# Nanobody variants against a DUF7684 domain-containing protein from Burkholderiales

Target sequence: MSYSGKIVLFSASGYRPERDDVFLRDLLAARIELFCAVGVDAEKWEDALDWICIGEDELGEYVIVTTAHKDESLAEVVAFAEAFETRVPHSVQVVHR

Starting nanobody (both chains numbered sequentially): QVQLVESGGGLVQVGGSLRLSCVVSGSIFRYARIGWYRQAPGKRREMVADITKRGRTNYAGSVKGRFTISRDNAKKTSYLQMNNVKPEDTGVYYCRLLAGLAYWGQGTQVTVSS

Predicted complex (target, then binder):
């Protein structure tokens, strides 16, 4: 699966570790630069990916920048991600879960 | 692009206090966890404290109750207040911005003397 370096995760039904942790680990393996969560459990999504980055790399060899947007529309979060400065340019990829 | 500059290190007597600062160039500061780490001679680098973008703090057991980490997003600066220092606190202190392949400062020496 190919991921952009900028992911906006629209969460319709919330964060479920058994379903979603494989996906989050794939994002870390892909070394994406930005993960923005919007919708249900946005802060739980943010915390989960933070934990995955820290737990697999005790010295934080690679850590994805995470944000949670509990009071913003998807369009507002996509605009935020588009404007976010990363090391290299990335298009924003919206992922629905 | 992103640079981290530590300052405030030096010689401090056992039981004394010292305040370290880490200034970060770049707007990414407010979106990243920032941490303080230390390395004594012959030992590997260890986490001392970190603080999330939302202000939640974590401390190594050896410094809990003595050290305080803080951040000022307007100044893009993290502080490590070191109180009641002990000889085992001697080492090079590094700040770290946890984003991507992690940005590290060059370190500032803290030496605790009796």

All structures, and all judgments of whether binding rose or fell, were computed rather than measured.

## CDR2 and CDR3 at the target's strand

K53R/L98I, in the binder's CDR2 and CDR3, was predicted to weaken binding greatly. Lys53 had formed a salt bridge with target Glu46 and hydrogen bonds to target Thr66, including its backbone, while Leu98 lay against target Val63. The variant could not be placed reliably on the target. Arginine's broader tip or isoleucine's earlier branch may have fitted poorly, but their effects were not separated, and the starting design was kept.

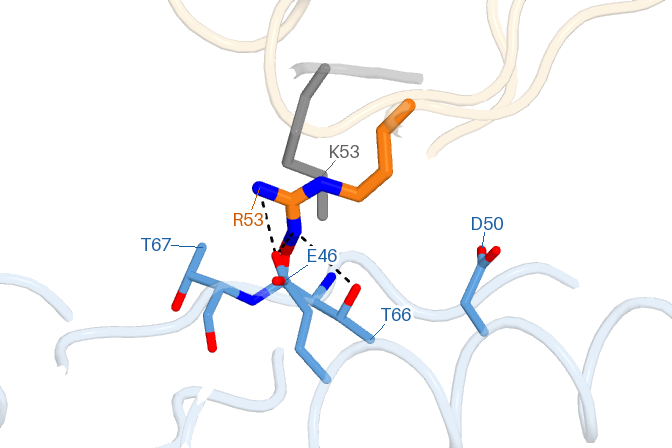
K53R near target Glu46, Asp50 and Thr66, with the old side chain gray, the new one orange and target residues blue. These views use one predicted model apiece and draw its polar contacts as dashes; a bond that most other predictions lack is treated as absent in the text.

Predicted binding after A99Y, in CDR3, was reduced. The binder's Ala99 had only grazed target Val63, Val65 and Arg87. A tyrosine might have filled out these contacts, but no dependable binding arrangement emerged to show where the ring sat. The replacement was dropped.

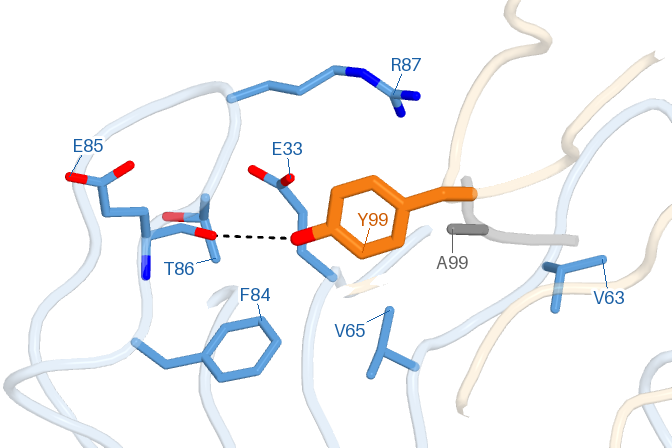
A99Y near target Val63, Val65 and Arg87.

Against the target, the A99Y/L101Y variant was predicted to perform worse than the best design so far, still the starting nanobody. This time Tyr99 rested on target Val65 and Arg87, with a backbone hydrogen bond to the latter. Tyr101 leaned on target Tyr62, as leucine had. These contacts did not explain the decline, and neither replacement was kept.

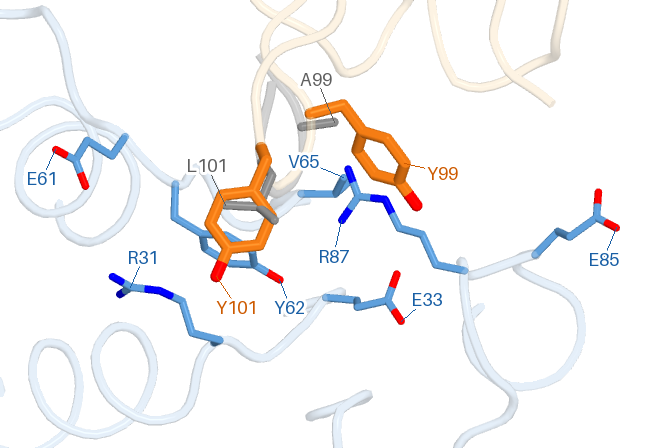
A99Y/L101Y near target Tyr62, Val65 and Arg87.

## CDR1 and the end of CDR3

With I28L/A102N, the binder's modelled hold on the target became tighter. In CDR1, Ile28 had merely brushed target Val65 and Phe84, whereas leucine settled against Phe84. In CDR3, Asn102 replaced an alanine that made little contact, and it hydrogen-bonded to the backbone of target Gly60 and Glu61. Either the closer nonpolar fit or the polar bonds to this loop could have helped. Both replacements were carried forward.

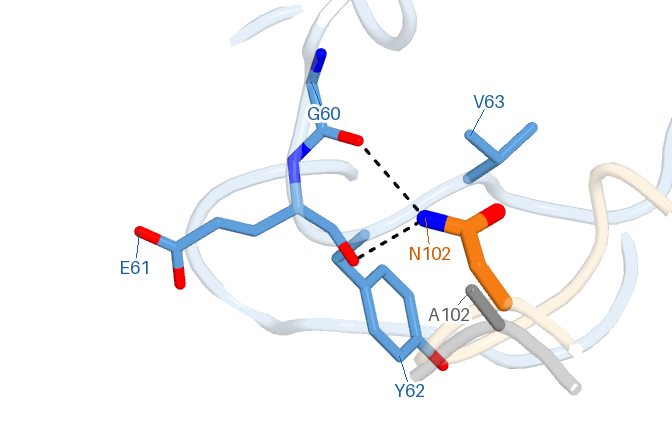
A102N beside the target loop containing Gly60, Glu61 and Tyr62.

The predicted effect of R33Y, in CDR1, on binding was negative. Tyrosine lay against target Ile54, as arginine had, but the binder's Leu98 lost its own contact with that helix residue. The rigid ring may have crowded a surface that the two binder positions shared. Arg33 was retained.

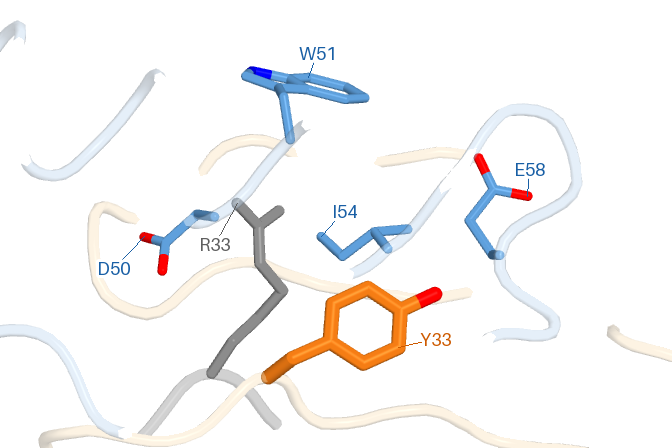
R33Y near target Asp50, Ile54 and Glu58.

## The middle of CDR3

G100Y in the binder's CDR3 was predicted to strengthen binding. Glycine had offered only a backbone-to-backbone hydrogen bond with target Val63. Tyrosine preserved this bond and nestled among target Glu33, Tyr62, Val65 and Arg87. A broad ring can cover both nonpolar side chains and the carbon stems of charged ones, which probably accounted for the gain. This variant became the best design so far.

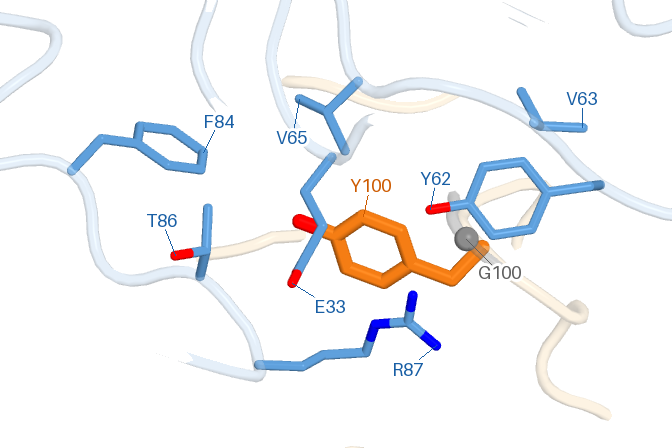
G100Y among target Glu33, Tyr62, Val63, Val65 and Arg87.

After L98M/Y100I, computed binding was sharply reduced. Met98 kept leucine's contact with target Val63 but not with Ile54. Ile100 still touched target Val65 and Arg87, yet lost Glu33, Tyr62 and the backbone bond to Val63. Elsewhere, binder Tyr31 reached target Val65, and binder Arg33 lost a salt bridge with target Asp50. Both replacements gave up contact, so either could have been responsible, and both were discarded.

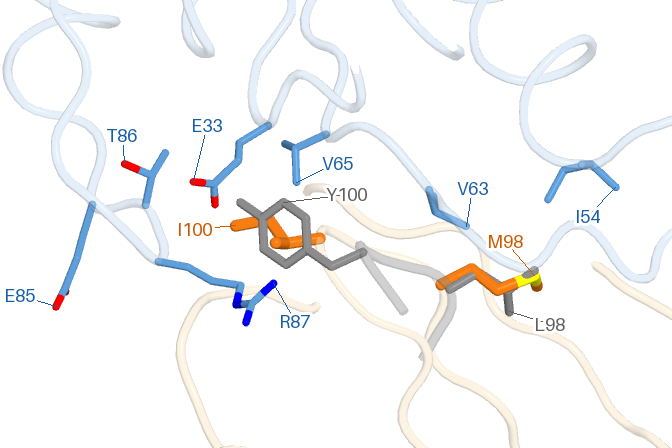
L98M/Y100I near target Glu33, Ile54, Val63 and Val65.

The Y100S variant was expected to bind far worse than the best design so far. Serine maintained the backbone bond with target Val63 but none of the ring's packing, and binder Arg33 again parted from target Asp50. The small side chain apparently left too much surface uncovered, so tyrosine stayed.

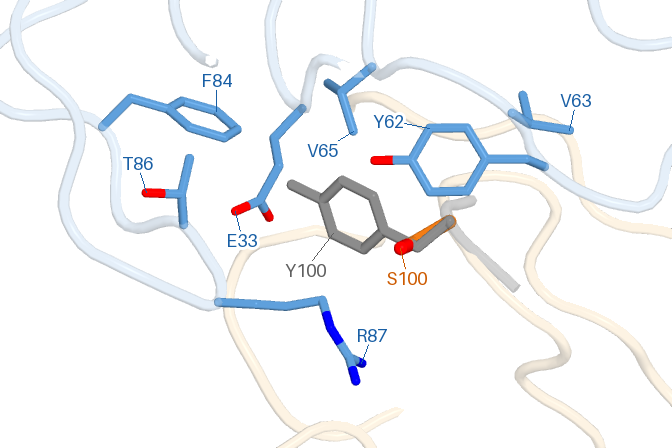
Y100S among target Glu33, Tyr62, Val63 and Arg87.

Y100N left the binder's predicted grip much looser. Asparagine hydrogen-bonded to target Glu33, touched Val65 and kept the backbone bond with Val63, but did not reach Tyr62 or Arg87. Binder Leu101 also slipped off target Tyr62, and the bridge from binder Arg33 to target Asp50 was lost. A polar bond seemed a poor substitute for aromatic packing, and the variant was set aside.

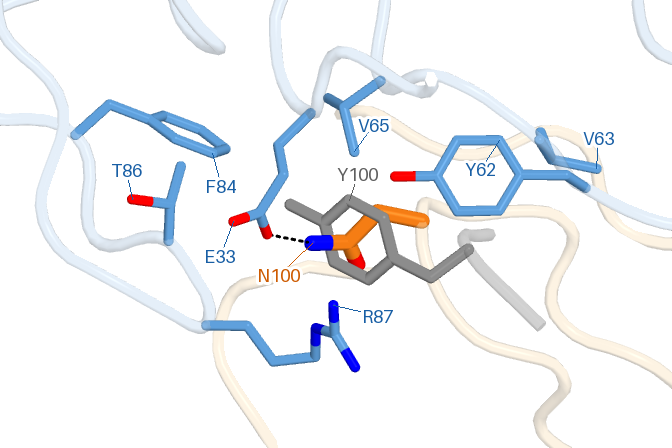
Y100N among target Glu33, Tyr62, Val63 and Val65.

The computed effect of L101E on binding was positive. Like leucine, glutamate rested against target Tyr62, but its carboxylate also formed salt bridges with target Arg31 and Arg87. Matching these positive charges was the likely benefit. The link between binder Arg33 and target Asp50 disappeared here too, suggesting that it was dispensable. Glu101 was carried forward.

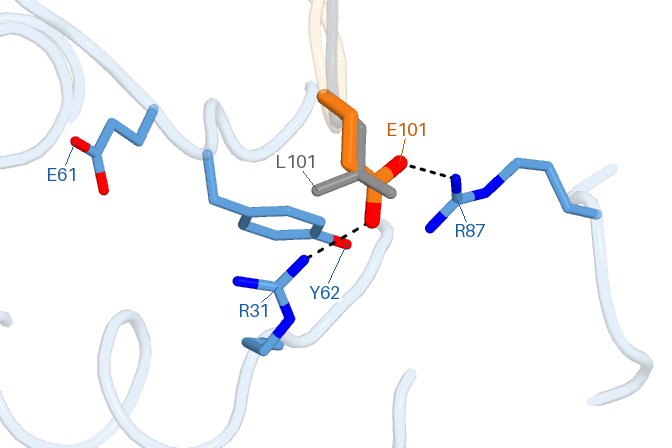
L101E beside target Arg31, Tyr62 and Arg87.

Y100G, a return to the binder's original residue, was predicted to weaken binding severely. The backbone bond with target Val63 survived, but the ring's contacts vanished and binder Glu101 lost its bridge to target Arg87. Binder Arg33 regained target Asp50 and framework Met47 met target Glu58, without making up the deficit. Tyr100, which was retained, may therefore also have helped position Arg87 for Glu101.

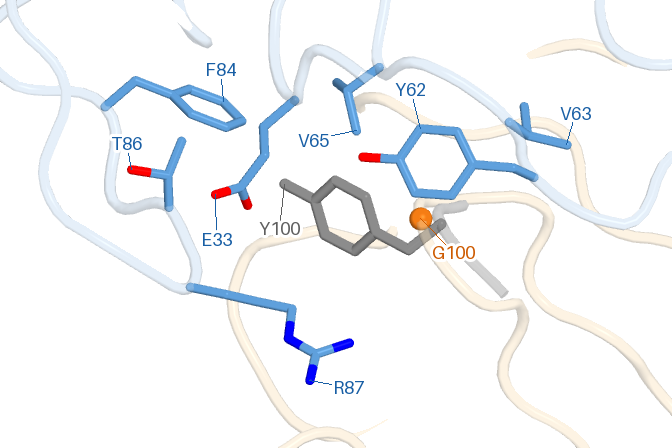
Y100G among target Tyr62, Val63, Val65 and Arg87.

Modelled binding after A99W/N102Y was greatly reduced. Ala99 had sat lightly against target Val63 and Val65, and Asn102 had bonded to the backbone of target Gly60. With both enlarged, the complex could not be modelled with confidence. The result echoed the earlier Tyr99 variants and hinted that position 99 disfavored large rings, although losing Asn102 could also have mattered. Neither replacement was adopted.

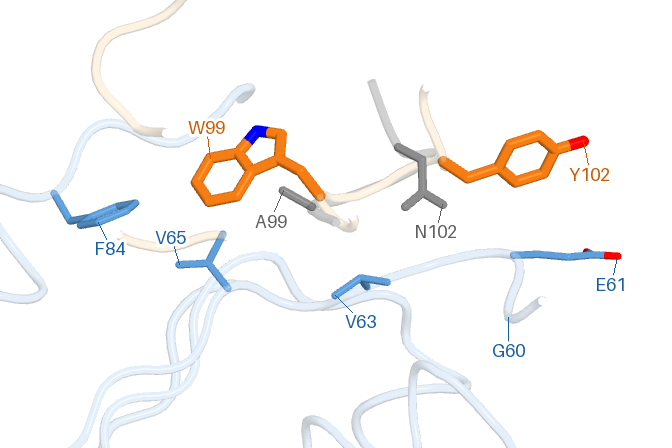
A99W/N102Y near target Gly60, Glu61, Val63 and Val65.

## The base of CDR3 and neighboring loops

In the predictions, the R96M/Y100W variant performed worse than the best design so far. Arg96 had hydrogen-bonded to the backbone of target Leu59 and Gly60, whereas methionine made no lasting contact. Trp100 kept tyrosine's packing partners and Val63 bond, extended to target Phe84 and Thr86, and bonded to the backbone of target Glu33. However, binder Glu101 lost target Arg31 and Tyr62, and binder Arg56 lost a salt bridge with target Asp47. The pair was dropped, leaving tryptophan's own effect unknown.

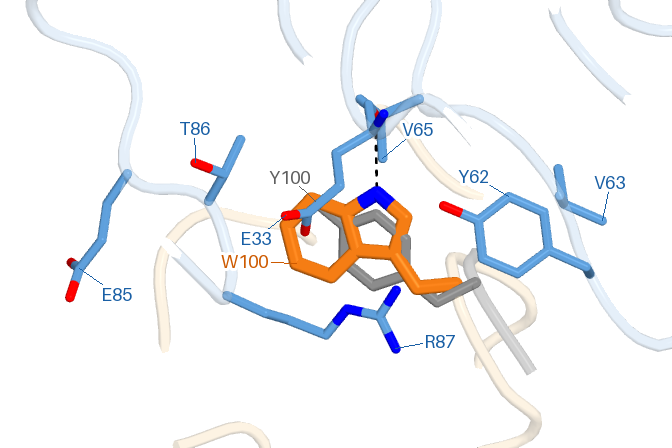
Y100W among target Glu33, Tyr62, Val65, Thr86 and Arg87.

R96H loosened the binder's computed hold on the target. The shorter histidine only skimmed target Leu59, forfeiting arginine's hydrogen bonds to the loop backbone. Binder Glu101 again lost target Arg31 and Tyr62, this time with Tyr100 in place. Arginine's long reach and hydrogen-bond donors thus appeared to steady other CDR3 contacts as well, and it was kept.

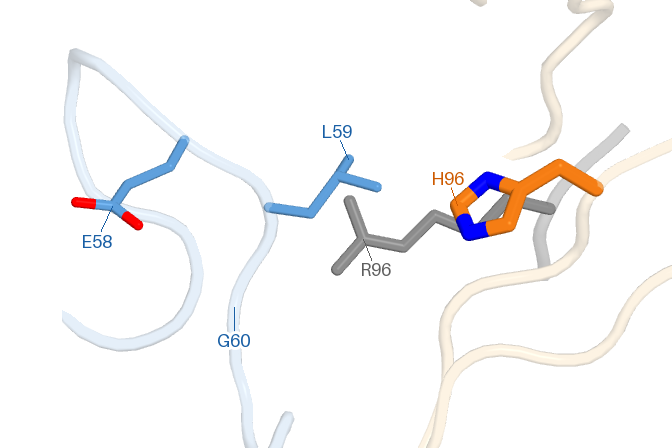
R96H beside target Glu58, Leu59 and Gly60.

The effect of Y31F/R33Q, both in CDR1, was predicted to be positive. Phe31 retained tyrosine's contacts with target Thr67, Phe80 and Phe84 and added Val65. Gln33 lay against target Ile54, which arginine by then scarcely reached, and framework Tyr37 gained a hydrogen bond to target Glu58. Shedding a hydroxyl may have suited the largely nonpolar patch, and flexible glutamine may have fitted the helix better, but neither was tested alone. Both were carried forward.

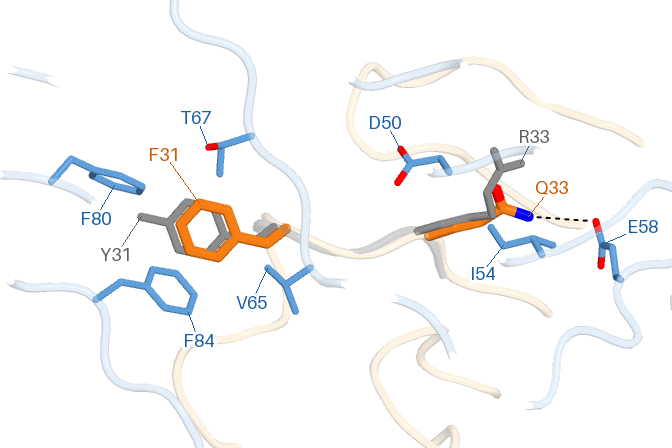
Y31F/R33Q near target Ile54, Val65, Thr67, Phe80 and Phe84.

R56I/R96G, in the binder's CDR2 and CDR3, was predicted to weaken binding substantially. Ile56 packed against target Trp51, where arginine had only grazed Asp47, but Gly96 lost the hydrogen bonds to the backbone of target Glu58 and Gly60. Binder Tyr37 exchanged its bond to target Glu58 for contact with Leu59. Binder Arg54 gained a salt bridge with target Glu43, and binder Asp50 no longer lay near the like-charged target Glu58. Given the R96H result, losing Arg96 probably outweighed these gains. The variant was not kept.

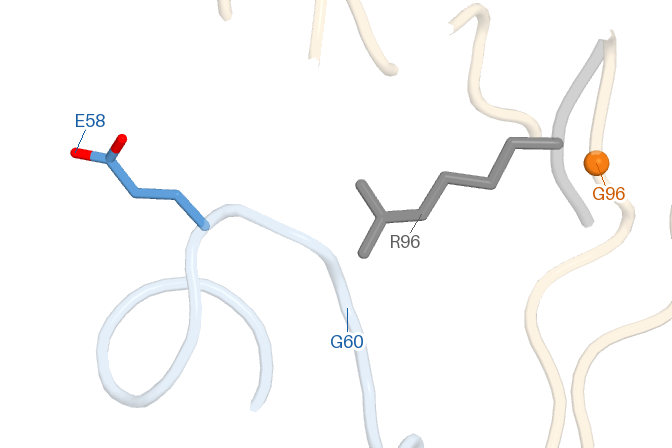
R96G beside target Glu58 and Gly60.

## The interface as a whole

The best design overall carried I28L/Y31F/R33Q/G100Y/L101E/A102N. It was predicted to bind far better than the starting nanobody, with a confidently modelled interface.

Final sequence: QVQLVESGGGLVQVGGSLRLSCVVSGSLFRFAQIGWYRQAPGKRREMVADITKRGRTNYAGSVKGRFTISRDNAKKTSYLQMNNVKPEDTGVYYCRLLAYENYWGQGTQVTVSS

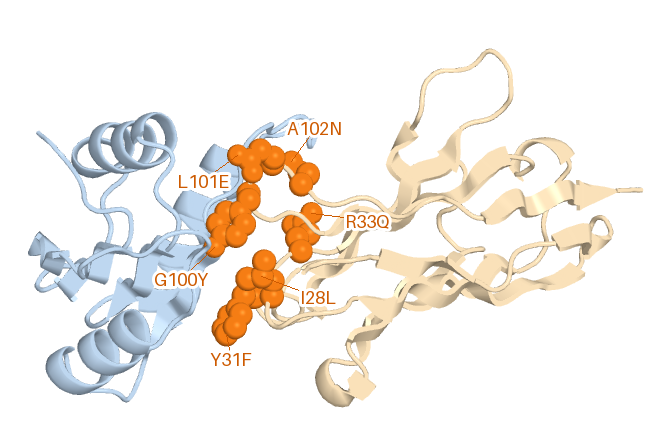
The final complex, with the target pale blue, the binder pale orange and side chains that differ from the start as orange spheres.

The predictions favored a CDR3 with tyrosine at position 100, packed among target Glu33, Tyr62, Val65 and Arg87 and hydrogen-bonded to Glu33 and the Val63 backbone. Beside it, they favored glutamate at 101, facing target Arg31 and Arg87, and arginine at 96, bonding to the backbone of the target's Glu58–Gly60 loop. Binder Asn102 bonded to the same loop.

With individual contributions less certain, the favored design placed nonpolar Leu28 and Phe31 on the patch around target Phe84, and Gln33 and Leu98 against target Ile54. Its positively charged Lys53 and Arg54 met the acidic helix around target Glu46, with Lys53 also bonding to target Thr66.

The predictions argued against small side chains at binder position 100, large rings at 99, tyrosine at 33, removal of Arg96 and the combined K53R/L98I replacement. Added contacts did not reliably improve predicted binding, especially when established CDR3 contacts were lost in exchange.